# Reshaping a minibinder against a DUF7793 protein

On one face of a DUF7793 domain-containing protein from Bacteroidota, a helix presents a strip of hydrophobic side chains, with a loop running alongside and a cluster of positive charges at one end. Our 92-residue minibinder covers this surface with two helices.

Target sequence: MDASTTIETTGSIISKFDTEIIKIKFKNDAHVSLDEAIEIADSTIKVCGNQKFLLLIDATEIYGIMDPDAMDYFTNDERLVGLRMAQAMVVDNLPIRLFANIYMRVKKPAGEVKIFGNIDEAIAWLSELRHLVSKS

Starting binder sequence: MSGEERAERRLMRRFLLRFLRENPGFVPYIAEQLEVKKIRIAEDIREARRAGDPEALREALRARREYPQDVKDTIDDLIELRRLLLRMLRGV

Backbone model:
Amino acid sequence: MDASTTIETTGSIISKFDTEIIKIKFKNDAHVSLDEAIEIADSTIKVCGNQKFLLLIDATEIYGIMDPDAMDYFTNDERLVGLRMAQAMVVDNLPIRLFANIYMRVKKPAGEVKIFGNIDEAIAWLSELRHLVSKS
Amino acid sequence: MSGEERAERRLMRRFLLRFLRENPGFVPYIAEQLEVKKIRIAEDIREARRAGDPEALREALRARREYPQDVKDTIDDLIELRRLLLRMLRGV
Repeated sequence: MDASTTIETTGSIISKFDTEIIKIKFKNDAHVSLDEAIEIADSTIKVCGNQKFLLLIDATEIYGIMDPDAMDYFTNDERLVGLRMAQAMVVDNLPIRLFANIYMRVKKPAGEVKIFGNIDEAIAWLSELRHLVSKS
Repeated sequence: MSGEERAERRLMRRFLLRFLRENPGFVPYIAEQLEVKKIRIAEDIREARRAGDPEALREALRARREYPQDVKDTIDDLIELRRLLLRMLRGV
């Protein structure tokens, strides 16, 4: 694997899952402040090479937290809005899933957005959307 | 219950207690954001009419129709989250 395609932040690991999908894996006790959200956004742009992408957010086994202003920053960053064509969030516990449902209802991100209980379903759904980021 | 399962429950309990301590304003924040959404929907309707953009108008009117259900669903989710937190605080 190309080492330049993986960046670790305090609470996350950002990597190319494949040519079209970028994966953000949150560490299990991550506390994502605004400063961390800026770093995650910057790192995601670096990993995607300023190209359109599909986002896989792996929040499995997470006991962490993201501050509301951090969530707002990542959702509304104009660079991400223009490049992130869809995102799938994988959440494997009910309290975190309820937080995600609430946030997405109130602050709907641009592009296609969906929450899943397991990673295989998320990957399958993103695979149906690869045409959104394919180059001709 | 295995030791790994017990450890995982302790970590989830710690997360929920930490969340309560660090986000005392989460419910007021969500309530404020629902009001912001209501205002934005009204503005979207006005802007779509001014621009003569029927697709934008159709989407904004749909959002207005769905808004009461969005409020209800959000309240239901907050109530369930509170119930889960209270159950975890009472657990062994």

All structures here are computed, so every effect on binding is a prediction, not a measurement.

The binder's first helix runs from target Tyr63 and Ile65, past Phe99, to Val106 and Lys107. Its second helix returns along target Arg105, Ile102, Leu98 and Pro95. Each mutant changes the binder and is compared with the current lead, initially the starting design.

## p.Leu84Phe

Leu84, on the binder's second helix, rests against target Leu94 and Pro95. In the p.Leu84Phe mutant, predicted recognition of the target is intact, and the change is not kept. The ring touches only Pro95, so its extra bulk seems to add nothing.

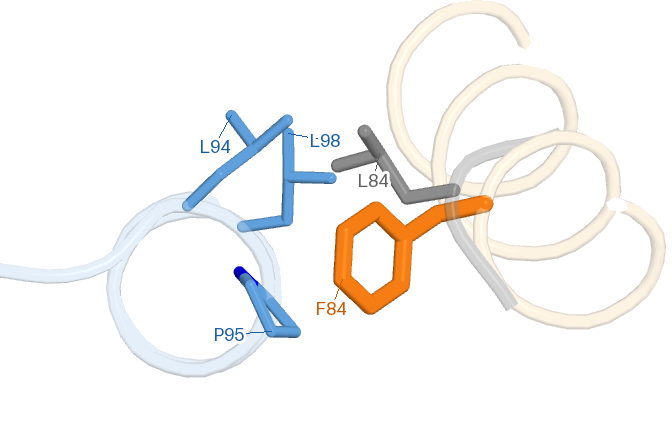
The p.Leu84Phe change, with the old side chain gray, the new one orange, and target Leu94, Pro95 and Leu98 blue. Only one of the repeated predictions is pictured each time, with dashes for its possible hydrogen bonds; some don't hold up in repeat predictions, and the text doesn't count them.

## p.Phe19Val/p.Tyr29Ile

On the binder's first helix, Phe19 contacts target Ile65 and Phe99, while Tyr29 meets target Pro68 and hydrogen-bonds to Asp72. Predicted affinity following p.Phe19Val/p.Tyr29Ile decreases sharply, and the pair is dropped.

The mutant cannot be placed reliably on the target, so its contacts are unknown. Isoleucine cannot supply tyrosine's hydrogen bond, and both new residues branch close to the backbone, which helices tend to disfavor. Either change could be responsible.

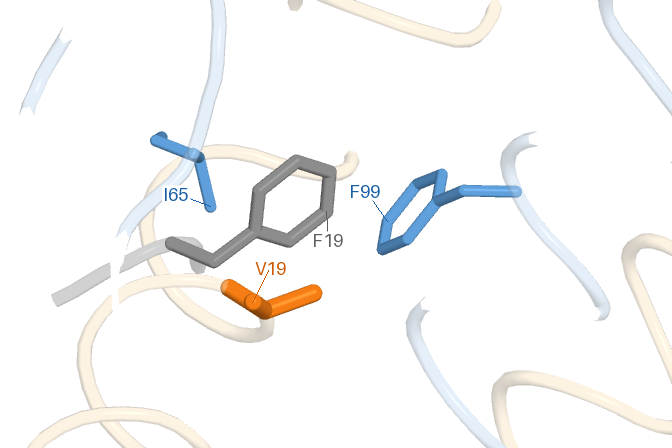
The p.Phe19Val change beside target Ile65 and Phe99.

## p.Glu80Trp

Binder Glu80 lies against target Leu98. Placed in the current lead, p.Glu80Trp seems unfavorable to modeled binding and is discarded. Tryptophan reaches target Leu94 as well as Leu98, but binder Leu84 loses Leu94, suggesting that the large ring competes with its neighbor.

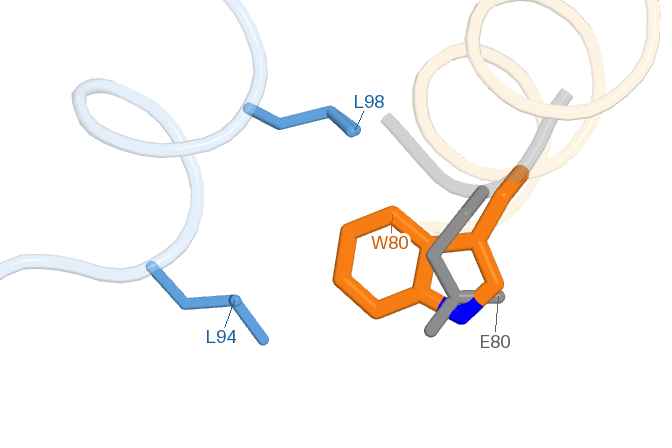
The p.Glu80Trp change beside target Leu94 and Leu98.

## p.Leu11Gly

Early in the first helix, binder Leu11 leans on target Tyr63. In the p.Leu11Gly mutant, computed recognition is about the same, and the current lead stays. Glycine hardly reaches Tyr63, so this outlying contact probably contributes little.

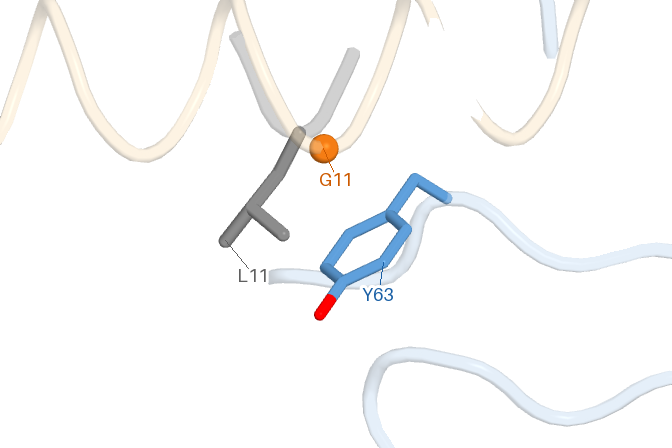
The p.Leu11Gly change next to target Tyr63.

## p.Phe15Tyr

Binder Phe15 sits among target Tyr63, Gly64, Ile65 and Ile96. Expected affinity following p.Phe15Tyr is maintained, and the change is not adopted. The more polar ring keeps only Tyr63 and Gly64, while binder Leu16 picks up target Phe99, perhaps offsetting the loss.

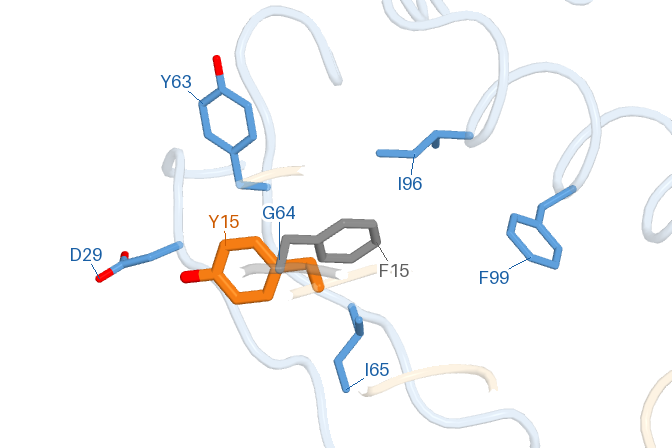
The p.Phe15Tyr change with target Tyr63, Gly64, Ile65 and Ile96.

## p.Phe19Ala/p.Gln33Asn

Binder Phe19 spans target Ile65 and Phe99, and binder Gln33 touches target Val106 and hydrogen-bonds to Lys107. The p.Phe19Ala/p.Gln33Asn pair appears inconsequential for predicted binding and is left behind.

Alanine still touches Phe99, asparagine preserves the hydrogen bond, and binder Glu8 gains one to target Tyr63. In this combination at least, position 19 seems not to need a ring.

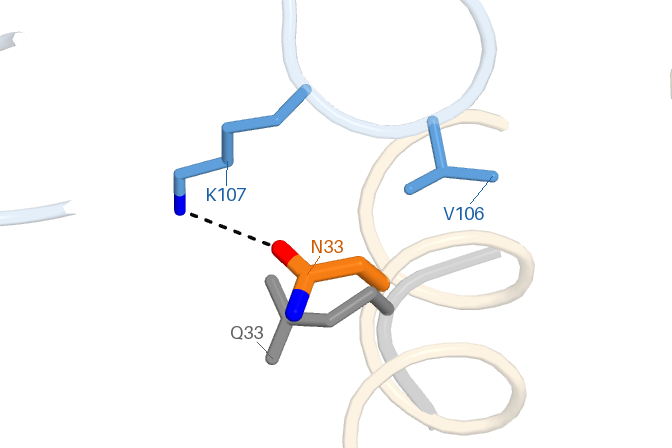
The p.Gln33Asn change beside target Val106 and Lys107.

## p.Phe19Leu/p.Lys37Arg

This mutant again replaces the ring facing target Ile65 and Phe99, along with binder Lys37, which hydrogen-bonds to the backbone of target Arg105. With p.Phe19Leu/p.Lys37Arg, predicted recognition is better, and the mutant becomes the current lead.

Leucine stays against Phe99. Arginine keeps the backbone bond and also lies against target Lys108. That brings like charges together, but a new salt bridge from binder Asp70 to Lys108 may compensate. The gain could come from this network, from leucine's fit, or from both.

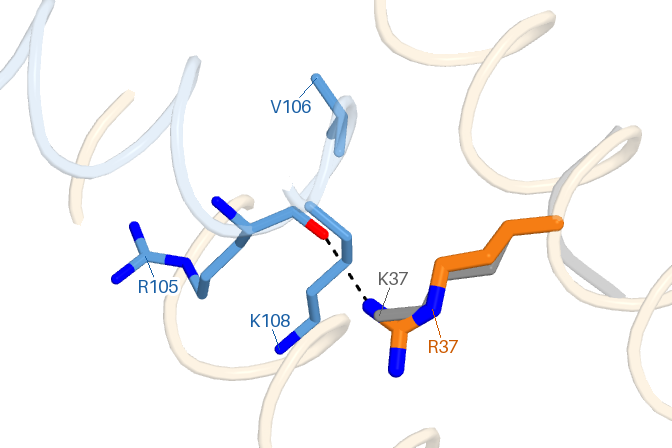
The p.Lys37Arg change with target Arg105, Val106 and Lys108.

## p.Glu22Tyr

In the current lead, Glu22 on the first helix has no lasting contact with the target. Modeled affinity following p.Glu22Tyr increases, and the change is carried forward.

Tyrosine nestles among target Ile65, Pro68 and Phe99 and hydrogen-bonds to the backbone of Met66. Binder Arg18 also gains a bond to the backbone of target Tyr63, and binder Tyr29 reaches target Tyr103. Tyrosine likely suits this spot because its ring covers nonpolar surface while its hydroxyl pairs with the loop's backbone.

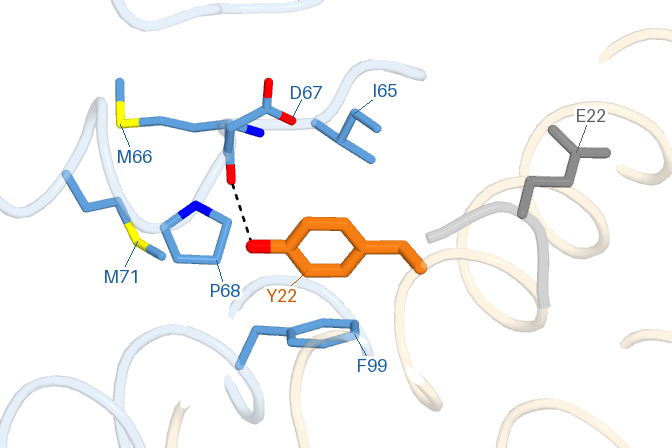
The p.Glu22Tyr change, with the old binder laid onto the new pose, near target Ile65, Met66, Pro68 and Phe99.

## p.Thr74Trp

Thr74, on the binder's second helix, sits against target Val106. It seems that p.Thr74Trp is strongly unfavorable to predicted binding, so threonine stays. Tryptophan only grazes target Arg105, and other contacts disappear, including that of binder Arg37 with target Lys108. The ring is probably too large for the helices to sit as before.

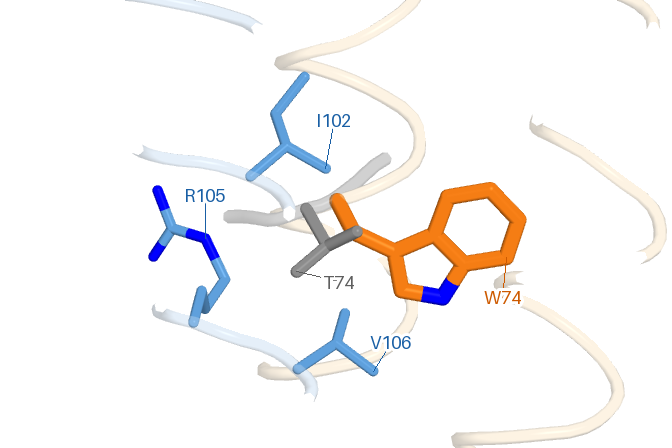
The p.Thr74Trp change with target Ile102, Arg105 and Val106.

## p.Thr74Ser

The same threonine beside target Val106 now loses a methyl group. In the p.Thr74Ser mutant, computed recognition is intact, and the current lead is unchanged. Serine makes only faint contact with target Arg105 and Val106, suggesting that small size matters more here than close packing.

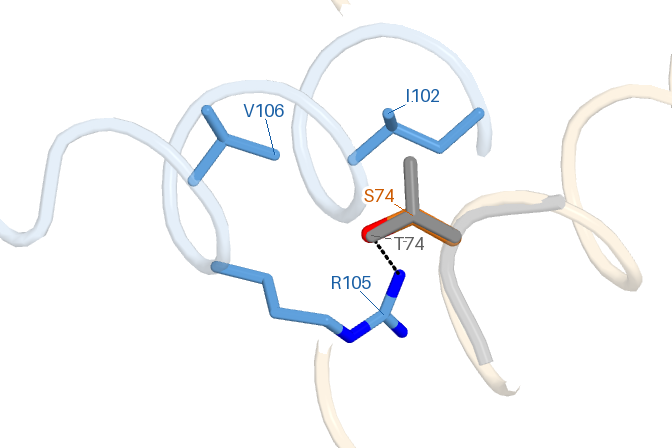
The p.Thr74Ser change with target Ile102, Arg105 and Val106.

## p.Leu19Thr/p.Leu34Phe

Binder Leu19 now contacts target Ile65, Ile96 and Phe99, while binder Leu34 meets target Val106. Predicted affinity following p.Leu19Thr/p.Leu34Phe decreases, and both changes are dropped.

Phenylalanine retains Val106, but threonine merely brushes Ile65, and binder Arg18 loses its backbone bond to target Tyr63. A polar, beta-branched residue may suit this hydrophobic patch poorly, though the added bulk at 34 could also be the cause.

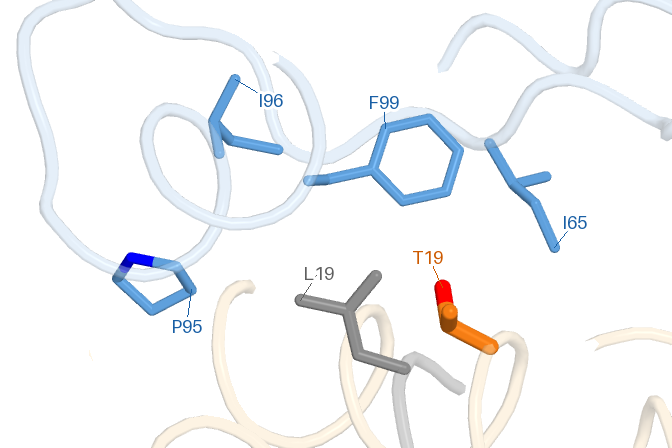
The p.Leu19Thr change among target Ile65, Pro95, Ile96 and Phe99.

## p.Leu34Val/p.Leu78Asn

Binder Leu34 and Leu78, one on each helix, cover target Val106 and Ile102 respectively. Together, p.Leu34Val/p.Leu78Asn appear highly unfavorable to modeled binding and are not kept.

Both replacements almost lose their partners, and binder Arg37 no longer bonds to the backbone of target Arg105. Shortening one leucine and making the other polar plausibly loosens the packing over the target helix, although their effects cannot be separated.

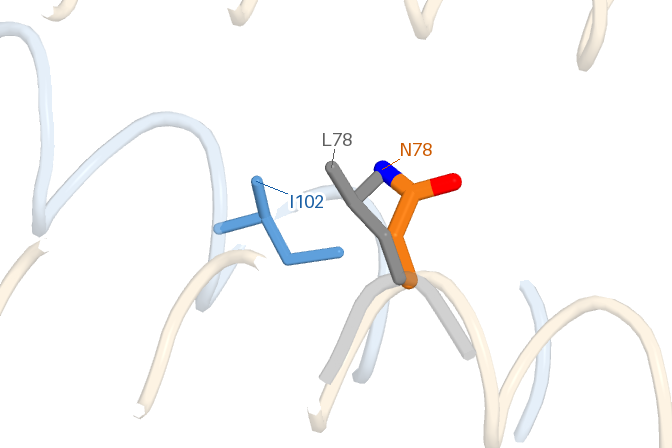
The p.Leu78Asn change next to target Ile102.

## p.Asp76Glu

Binder Asp76, on the second helix, has no consistent partner on the target. In the p.Asp76Glu mutant, expected recognition is much the same, so aspartate stays. Glutamate carries the same charge and finds no partner either, which likely explains the result.

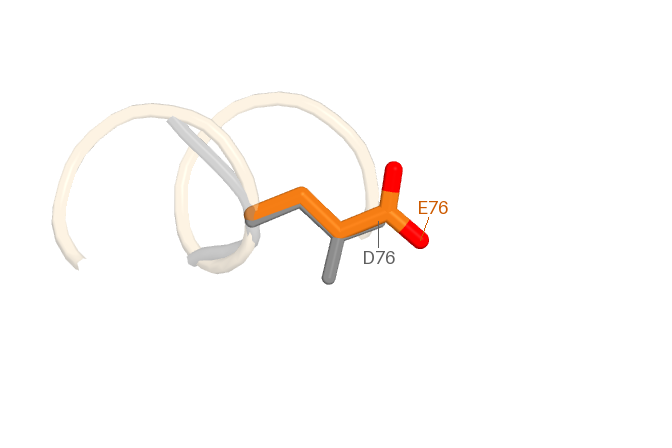
The p.Asp76Glu change, with no target residue close enough to draw.

## p.Phe15Leu/p.Leu84Asn

Binder Phe15 now touches target Tyr63, Asn93 and Ile96, and binder Leu84 touches target Leu94 and Pro95. Computed affinity following p.Phe15Leu/p.Leu84Asn is maintained, and the current lead stands.

Leucine contacts target Asp29 and Tyr63, while asparagine keeps both partners at 84. Binder Arg18 gains bonds to the backbone of target Asp29 and Ala30, possibly balancing packing lost by binder Leu11 and Tyr29.

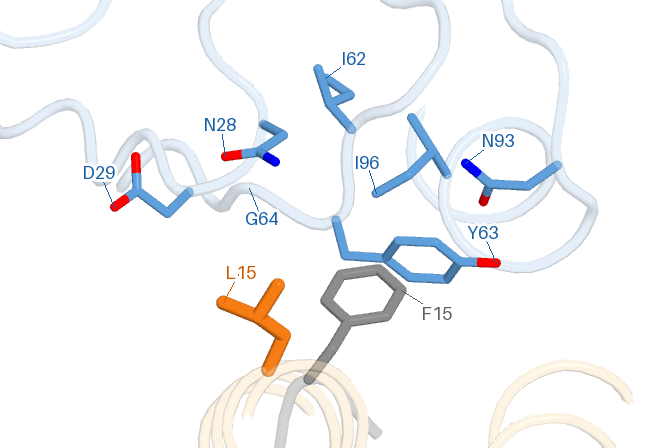
The p.Phe15Leu change with target Asp29, Tyr63, Asn93 and Ile96.

## p.Asn23His

Asn23, on the binder's first helix, lies against target Phe99. It seems that p.Asn23His is favorable to predicted binding, and it joins the current lead. Histidine touches the same residue, so the contacts alone do not explain the gain. Its ring may simply fit better against phenylalanine than an amide does.

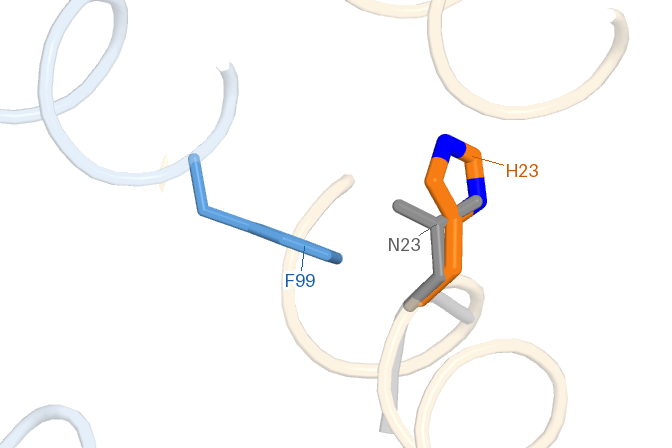
The p.Asn23His change beside target Phe99.

## p.Leu84Tyr

Binder Leu84 still rests on target Leu94 and Pro95. In the p.Leu84Tyr mutant, modeled recognition is poorer, and leucine stays.

Tyrosine keeps both partners, but binder His23 loses target Phe99, and binder Phe15 and Tyr29 also shed contacts. Since phenylalanine was tolerated in an earlier background, the longer tyrosine may nudge this binder out of position.

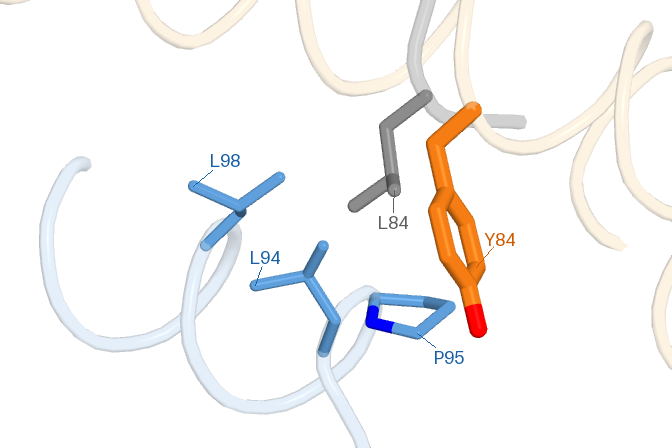
The p.Leu84Tyr change with target Leu94, Pro95 and Leu98.

## p.Tyr22Glu/p.Arg37Tyr

Binder Tyr22 covers target Ile65, Pro68 and Phe99 and bonds to the Met66 backbone. Binder Arg37 meets target Lys108 and bonds to the Arg105 backbone. Predicted affinity following p.Tyr22Glu/p.Arg37Tyr decreases, and the pair is discarded.

Glutamate retains only Ile65, the new tyrosine only Lys108, and both backbone bonds vanish. This fits the earlier benefit of tyrosine at 22, though the change at 37 may contribute.

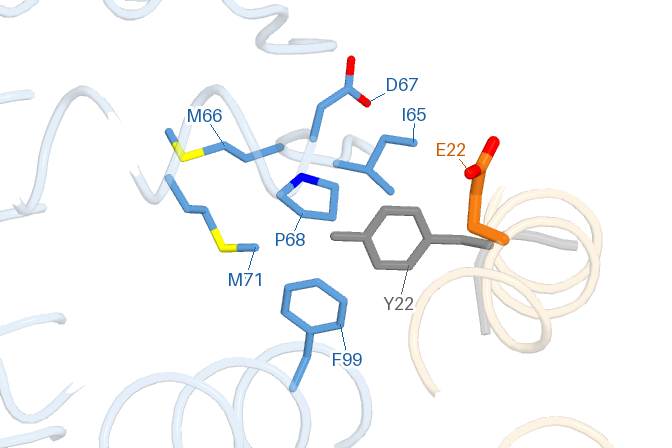
The p.Tyr22Glu change near target Ile65, Met66, Pro68 and Phe99.

## The final design: p.Phe19Leu/p.Glu22Tyr/p.Asn23His/p.Lys37Arg

The best design carries these four changes, all on the first helix. It is predicted to bind far better than the start, and its interface is modeled with confidence.

Final binder sequence: MSGEERAERRLMRRFLLRLLRYHPGFVPYIAEQLEVRKIRIAEDIREARRAGDPEALREALRARREYPQDVKDTIDDLIELRRLLLRMLRGV

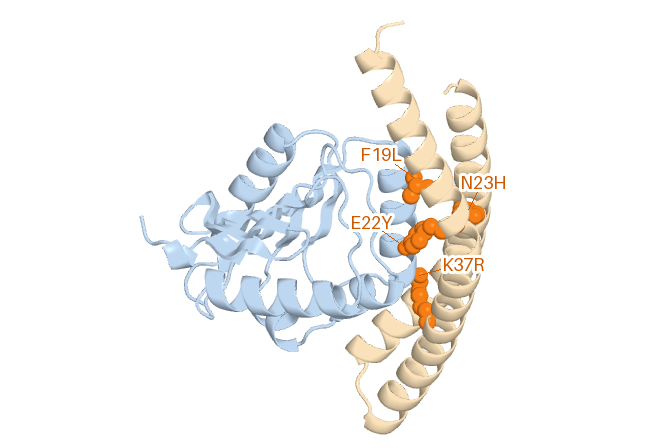
The final complex, with the target pale blue, the binder pale orange, and side chains that differ from the start as orange spheres.

## What this target wants from a binder

The predictions favor rings around target Phe99. Tyrosine at binder position 22, which also bonds to the target loop's backbone, and histidine at 23 each help as single changes. Leucine at 19 and arginine at 37 are favored as a pair.

Along the target helix, the best model keeps binder Leu34 and Leu78 over target Val106 and Ile102, and binder Tyr29 bonded to target Asp72, although these positions were only changed in pairs. The binder's acidic Asp70 and Asp77, never varied, form salt bridges with target Lys108 and Arg105.

Binder positions 11, 15 and 76 tolerate the changes tried, and 74 accepts a small serine or threonine. The predictions disfavor tryptophan at 80 and especially at 74, as well as tyrosine at 84. They also disfavor the combinations that put valine or threonine at 19, remove the tyrosine at 29, or give up the leucines at 34 and 78.